Scientist: The target is a PaaI family thioesterase from Alphaproteobacteria.

Target sequence: MQAIDLIDDHRPEIRLAIERMPATRLLALKVLGLGEGVSLLEMAIRPEITFDGRNVQGGIVGTLADYAAVSAANTVMPAGWAASTTGIEVHNLEPACGVRLLAVGRSIRSGRGLSLGEARVYAQAEDGPVGDPTTHRLVAVAMATCRGFALEQRSRS

Starting binder: SNAKLELLEEILEVYKEKFKKFGFSKEEAREYLDELAEVFKKHVKGSGLSDEEAKELVDSIIEEID

Predicted complex (target, then binder):
Amino acid sequence: MQAIDLIDDHRPEIRLAIERMPATRLLALKVLGLGEGVSLLEMAIRPEITFDGRNVQGGIVGTLADYAAVSAANTVMPAGWAASTTGIEVHNLEPACGVRLLAVGRSIRSGRGLSLGEARVYAQAEDGPVGDPTTHRLVAVAMATCRGFALEQRSRS
Amino acid sequence: SNAKLELLEEILEVYKEKFKKFGFSKEEAREYLDELAEVFKKHVKGSGLSDEEAKELVDSIIEEID
């Protein structure tokens, strides 16, 4: 069992920022764990995100991967700083089908300038406990380059 | 098959280029590349990747990192 099952949600501002995004609601994306340079996200496989009623469209798999990599990077940014993706490379390895996708994000290198995150996307075949996400079928890997920026107080204008 | 080996090689090249850009040492890079190769062997159906092939590929990528 990996530390993902033990991740404390010690960065509630990041989870909240994700949950407030209209895109997160559109995708029905859920944050299952977040902190210490790691993220675990979930997206139910629904016909609306598939290209044939069964297999998730590759760009949507990539969107989940981006969320995972960037949110993991944000958990280790210095206080008052955030990171946003400047580029992402996604490799789709297997058809993304089943009941849900699970994305594990990991910060590889962090800093105020450029930072590097990765994501691995797994497909859970049948309903049941998530368990260790890495025991499910790996369907994509991604690397994201992120740029840090300072979060402004409302008075800086 | 060879197609799966080629895919792993392509992915490892992406990691290599990022590691060079971010100033990773060979030791730091090996940790991630060995892990990725193991994940690939374990999870990608029909890969046919042997331990020896994985090690050789990772070693060749590592040699290109400062």

All structures and binding outcomes here are predictions from modeled complexes, not measurements.

What happens with I11R and F24Y in the binder?

Colleague: The predicted effect is strongly negative. I11 rests against the target's H91 and V141, and F24 against its I108 and R109, but the mutant has no reliable placement. Burying a charge at position 11 may be costly, though either swap could be responsible.

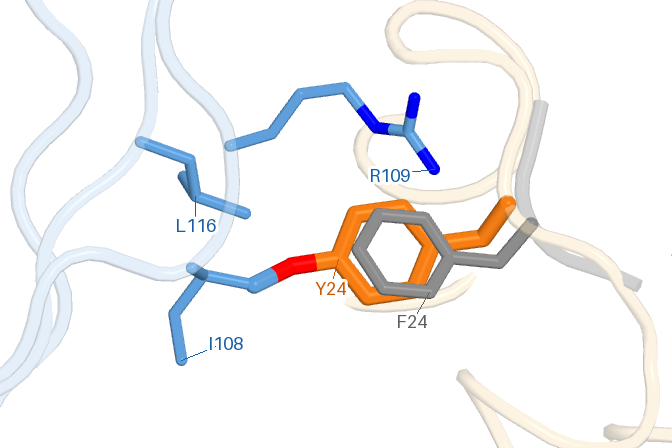
F24Y, with the old side chain gray, the new one orange, and target residues I108, R109 and L116 blue. Only one of the repeated predictions is pictured each time, with dashes for its possible hydrogen bonds; only those that persist from model to model count as bonds in the text.

Scientist: What about G23R, in the binder's loop?

Colleague: It is predicted to bind more tightly and becomes the running best. Glycine has no lasting contact, and arginine only grazes target R109, so the contacts don't explain the gain.

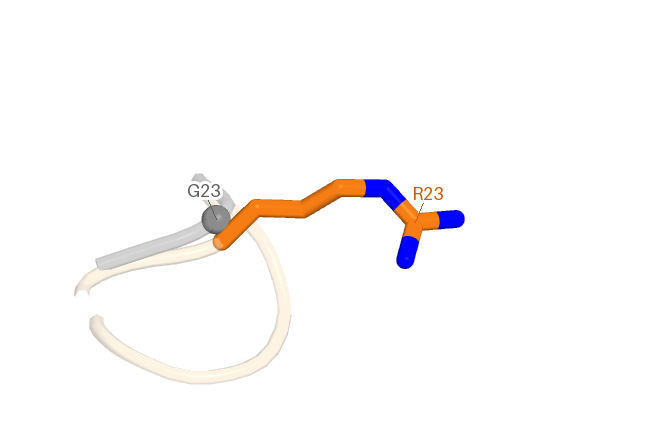
G23R, with no target residue near enough to draw.

Scientist: And adding K4W and V39W?

Colleague: That mutant is expected to be a weaker binder. W39 fits against target R120, L138 and V141, where valine made little contact, but W4 gives up the salt bridge to target E94. That loss may outweigh the added packing.

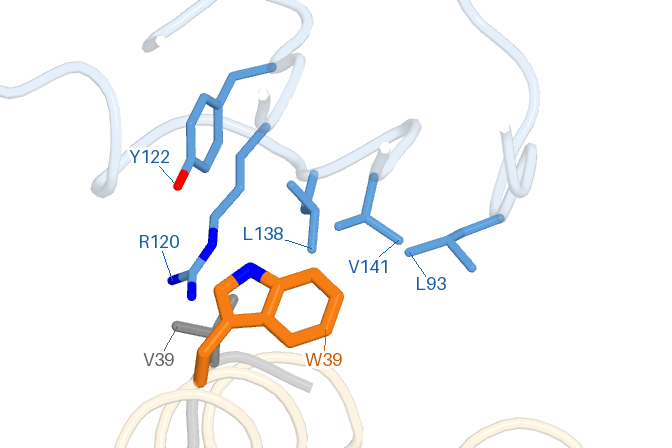
V39W among target L93, R120, Y122, L138 and V141.

Scientist: How do K21Y and F22W fare?

Colleague: The mutant is predicted to bind far more weakly, with no dependable pose. K21 hardly reaches the target, whereas F22 nestles among its R109, L114, S115 and L116. Tryptophan may be too large there, though its effect isn't isolated.

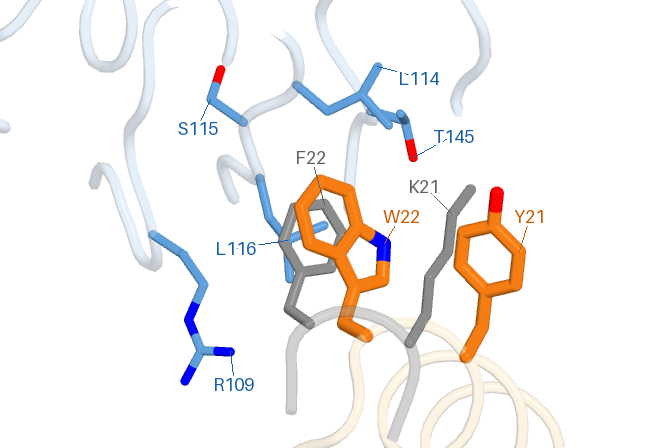
F22W and K21Y near target R109, L114, S115, L116 and T145.

Scientist: What do K4L and Y15A do?

Colleague: Their predicted effect is strongly negative, and the binding position becomes uncertain. Leucine cannot keep K4's salt bridge to target E94. Alanine lacks both the hydroxyl that bonds to target E118 and the ring that lies against target M143.

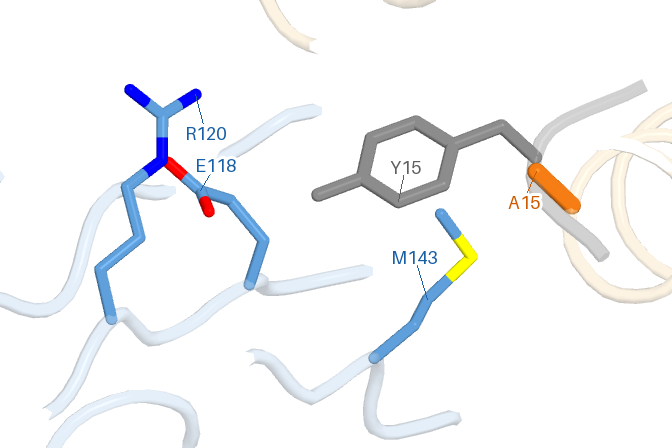
Y15A beside target E118, R120 and M143.

Scientist: And Y15F with K18V?

Colleague: This is expected to be a much weaker binder, again without a convincing pose. Phenylalanine keeps the ring but drops the hydroxyl, and valine is probably too short to replace lysine's reach across target L116 and M143.

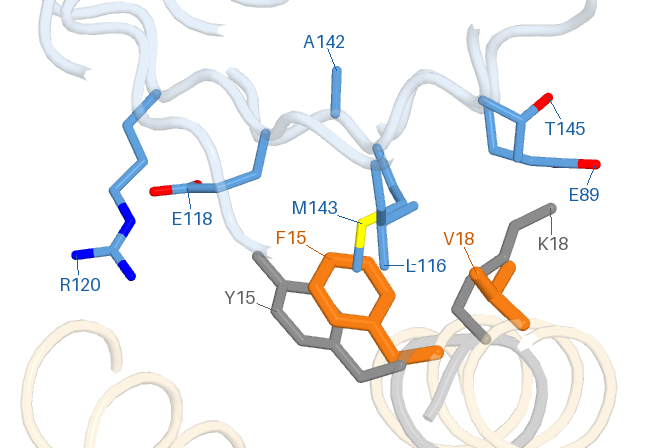
K18V and Y15F with target E89, L116, E118, M143 and T145.

Scientist: What about F22Y and E35D?

Colleague: The predicted effect is strongly negative, and no trustworthy complex emerges. Tyrosine adds a hydroxyl to F22's apparently snug site, while aspartate shortens the side chain that pairs with target R106 and R120. Either could disturb the fit.

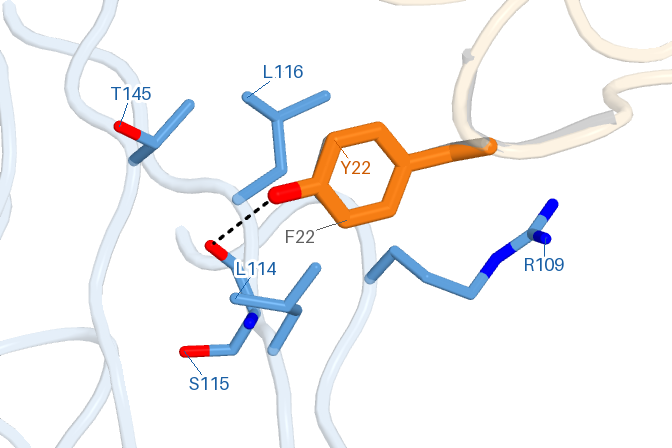
F22Y amid target R109, L114, S115 and L116.

Scientist: Suppose Y15F is paired with E35D.

Colleague: That mutant is predicted to bind more weakly. F15 still lies against target M143 but loses the hydrogen bond to target E118. D35 keeps the salt bridge to target R120, but not to R106. Since this pair retains a pose, K18V and F22Y may have contributed to the larger setbacks.

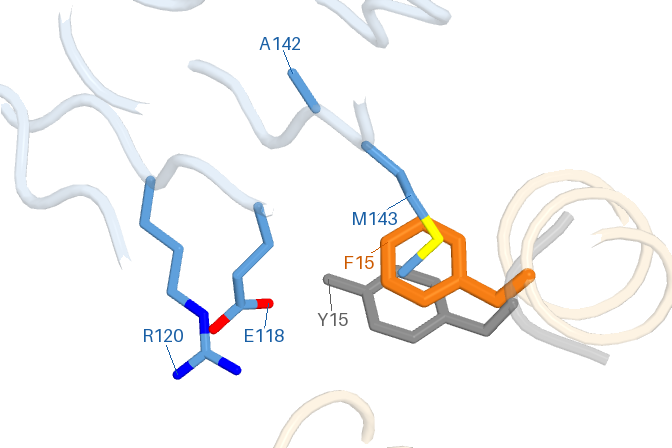
Y15F near target E118, R120, A142 and M143.

Scientist: And E35D with V39D?

Colleague: The predicted effect is positive, and both swaps join the running best. Where valine only brushed the target, D39 forms a salt bridge with its R120 and a hydrogen bond with its Y122. D35 also pairs with R120, and binder L36 now leans on it. Surrounding that arginine with acids plausibly helps.

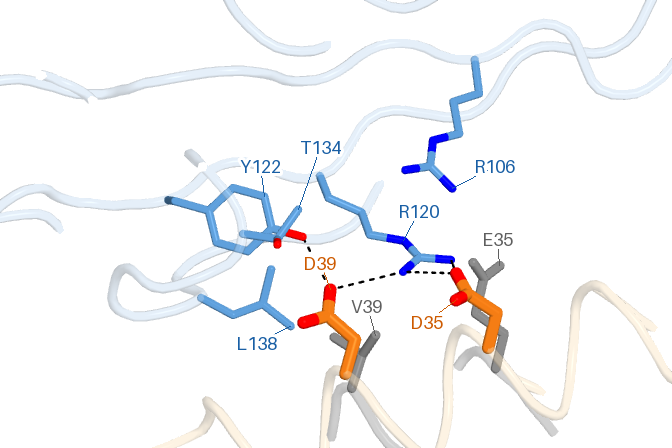
V39D and E35D with target R106, R120 and Y122.

Scientist: What comes of V14I and F22M?

Colleague: The mutant is expected to be a far weaker binder. I14 still touches target E89 but loses valine's contact with target M143, while M22 keeps all of phenylalanine's partners. The contacts hardly explain so large a drop, though a flat ring may fill the site better than a flexible chain.

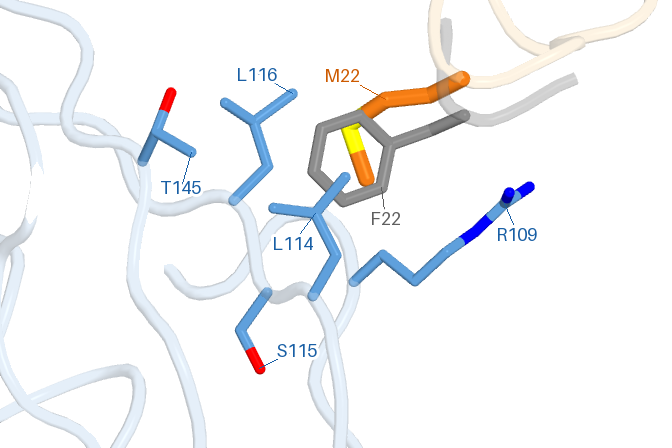
F22M among target R109, L114, S115 and L116.

Scientist: How about D39I and K45Y?

Colleague: Their predicted effect is strongly negative. I39 sits against target R120 and L138 but forfeits the salt bridge and the hydrogen bond to target Y122. Binder K18 also loses a salt bridge to target E89. Y45's new backbone hydrogen bond to target E94 apparently cannot compensate.

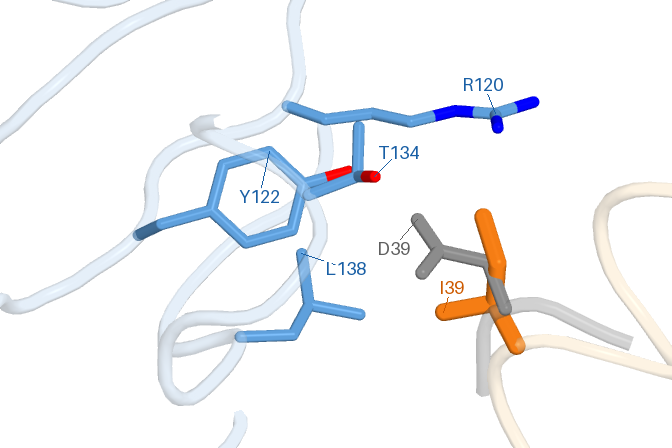
D39I beside target R120, Y122 and L138.

Scientist: What about V14S and H43R?

Colleague: This mutant is predicted to bind more tightly and becomes the running best. S14 hydrogen-bonds to target E89, where valine could only pack. R43 keeps histidine's contacts, adding a hydrogen bond to the backbone of target T135 and packing against target L138. Binder Y32 replaces Y15 as the hydrogen-bond partner of target E118. Both swaps offer donors to target oxygens, which may explain the gain.

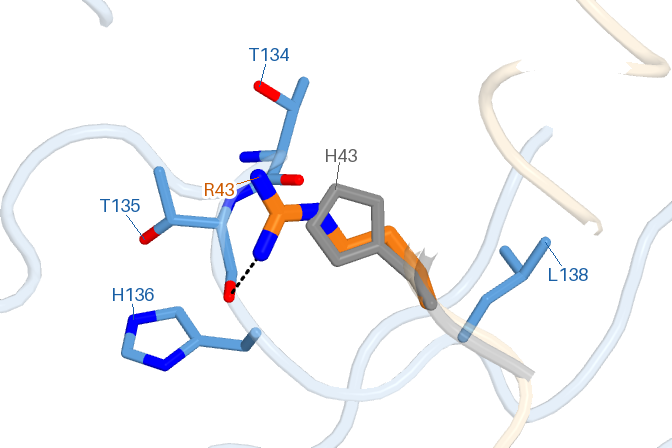
H43R with target T134, T135, H136 and L138.

Scientist: And Y32K with R43L?

Colleague: It is expected to be a weaker binder. K32 still touches target I108 but loses tyrosine's contacts with target E118 and M143. L43 packs against target Y122 and T135, yet its side chain cannot donate arginine's hydrogen bonds. Either loss could matter.

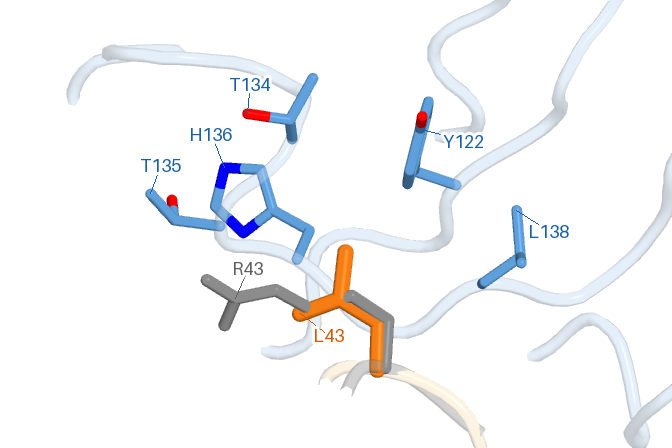
R43L near target Y122, T134, T135 and L138.

Scientist: What do L7Q and I11V do?

Colleague: The predicted effect is positive, so both carry forward. Q7 preserves leucine's packing against target L93 and adds a hydrogen bond to its backbone. V11 keeps isoleucine's contacts with target H91 and V141. Binder S14 now bonds to H91 too, and Y15 takes back the bond to target E118, so the helix may be seated better.

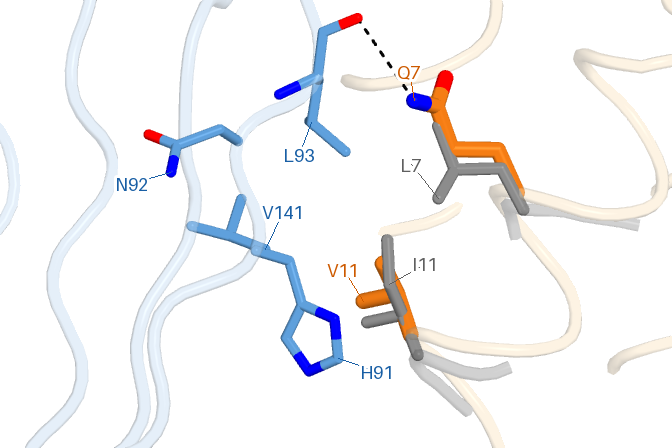
I11V and L7Q beside target H91, N92, L93 and V141.

Scientist: How do F19I and F22H fare?

Colleague: That mutant is predicted to bind much more weakly. I19 loses phenylalanine's contact with target L116. H22 keeps the same neighbors but is more polar, so together the swaps probably erode the hydrophobic cover over that leucine.

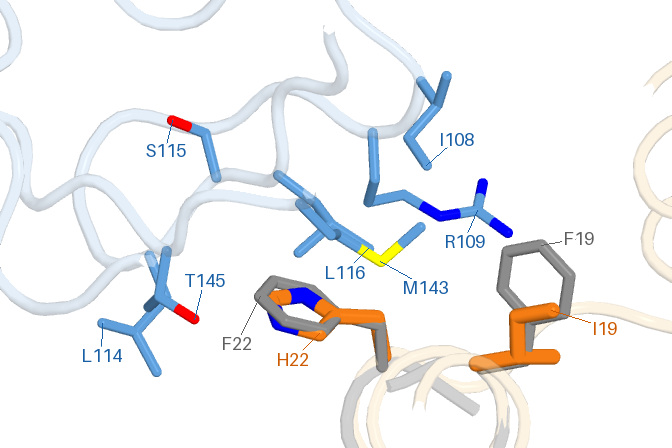
F22H and F19I with target R109, L114, S115 and L116.

Scientist: And K21E with Y32R?

Colleague: This is expected to be a stronger binder, and it becomes the running best. E21 gives up lysine's faint contacts, R32 rests on target I108 as tyrosine did, and binder K18 regains a hydrogen bond to target T145. The swapped residues' own contacts don't explain the improvement.

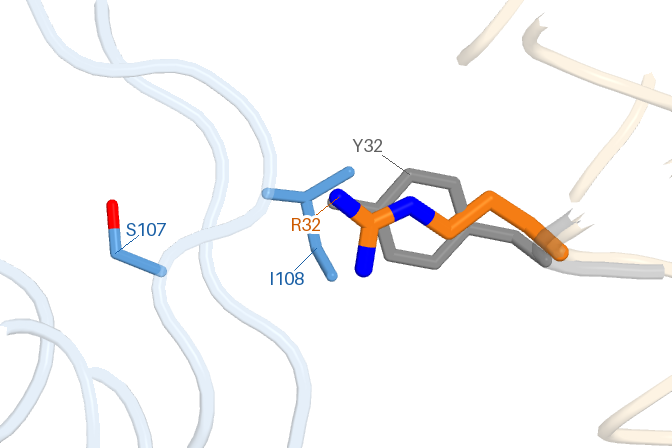
Y32R beside target S107 and I108.

Scientist: What about R32S and R43I?

Colleague: The predicted effect is strongly negative. S32 loses the packing against target I108 and only skims target R120. I43 still touches target L138 but loses the hydrogen bonds to the backbone of target T134, T135 and L138. As with R43L, hydrophobic contact seems a poor substitute, though both mutants also change position 32.

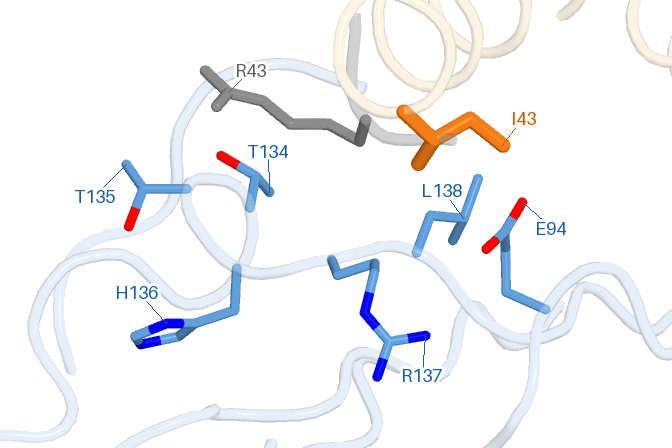
R43I near target T134, T135, H136 and L138.

Scientist: And L36D with K45E?

Colleague: The mutant is predicted to bind far more weakly and cannot be placed reliably. L36 lies against target R120, and K45 against target R137. Acids might seem suited to those arginines, but aspartate may bury a charge or destabilize the binder's second helix.

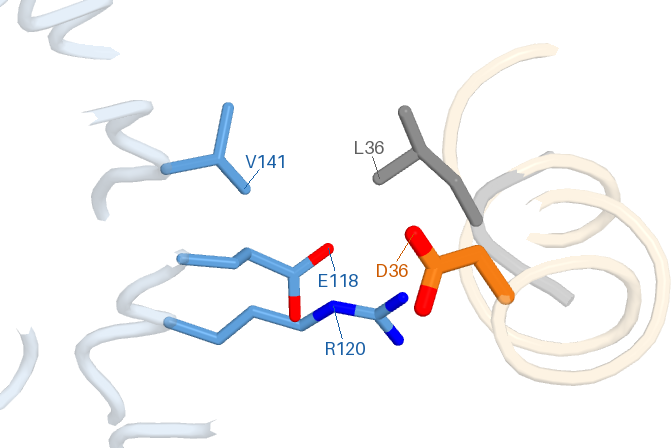
L36D laid onto the earlier design's pose, with target E118, R120 and V141.

Scientist: Which design is best overall?

Colleague: The one carrying L7Q, I11V, V14S, K21E, G23R, Y32R, E35D, V39D and H43R. It is predicted to bind far more tightly than the start, with a confidently modeled interface.

Final binder: SNAKLEQLEEVLESYKEKFKEFRFSKEEARERLDDLAEDFKKRVKGSGLSDEEAKELVDSIIEEID

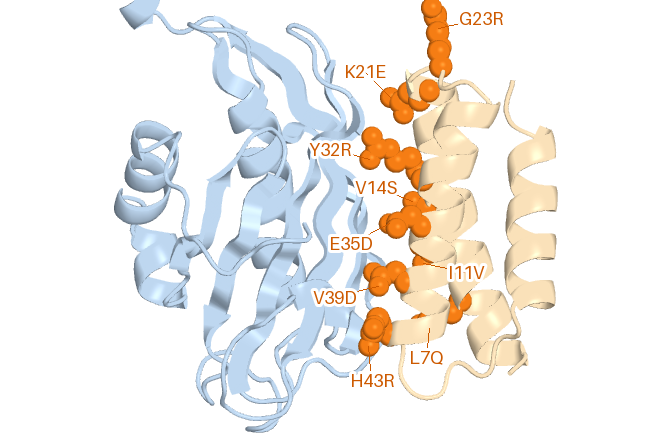
The final complex, with the target pale blue, the binder pale orange, and side chains that differ from the start as orange spheres.

Scientist: So what does this target want from a binder?

Colleague: The predictions favor close hydrophobic packing bordered by well-placed polar groups, though paired swaps leave individual credit uncertain. Phenylalanines at binder positions 19, 22 and 24 cover the target patch around I108, R109 and L116. Binder Y15 and K18 lie over target M143 while bonding to target E118 and T145, and a compact hydrophobe at 11 meets target H91 and V141.

Around that core, the favored designs put aspartates at 35 and 39 beside target R120, with leucine at 36. They also use side chains that donate hydrogen bonds: K4 toward target E94, Q7 toward the backbone of target L93, S14 toward target E89 and H91, and R43 toward the backbone of target T134 and T135. Arginine or tyrosine at 32 covers target I108.

The predictions argue against replacing F22, trimming Y15, K18 or F19, putting charge at 11 or 36, and trading the polar side chains at 4, 39 or 43 for hydrophobic ones.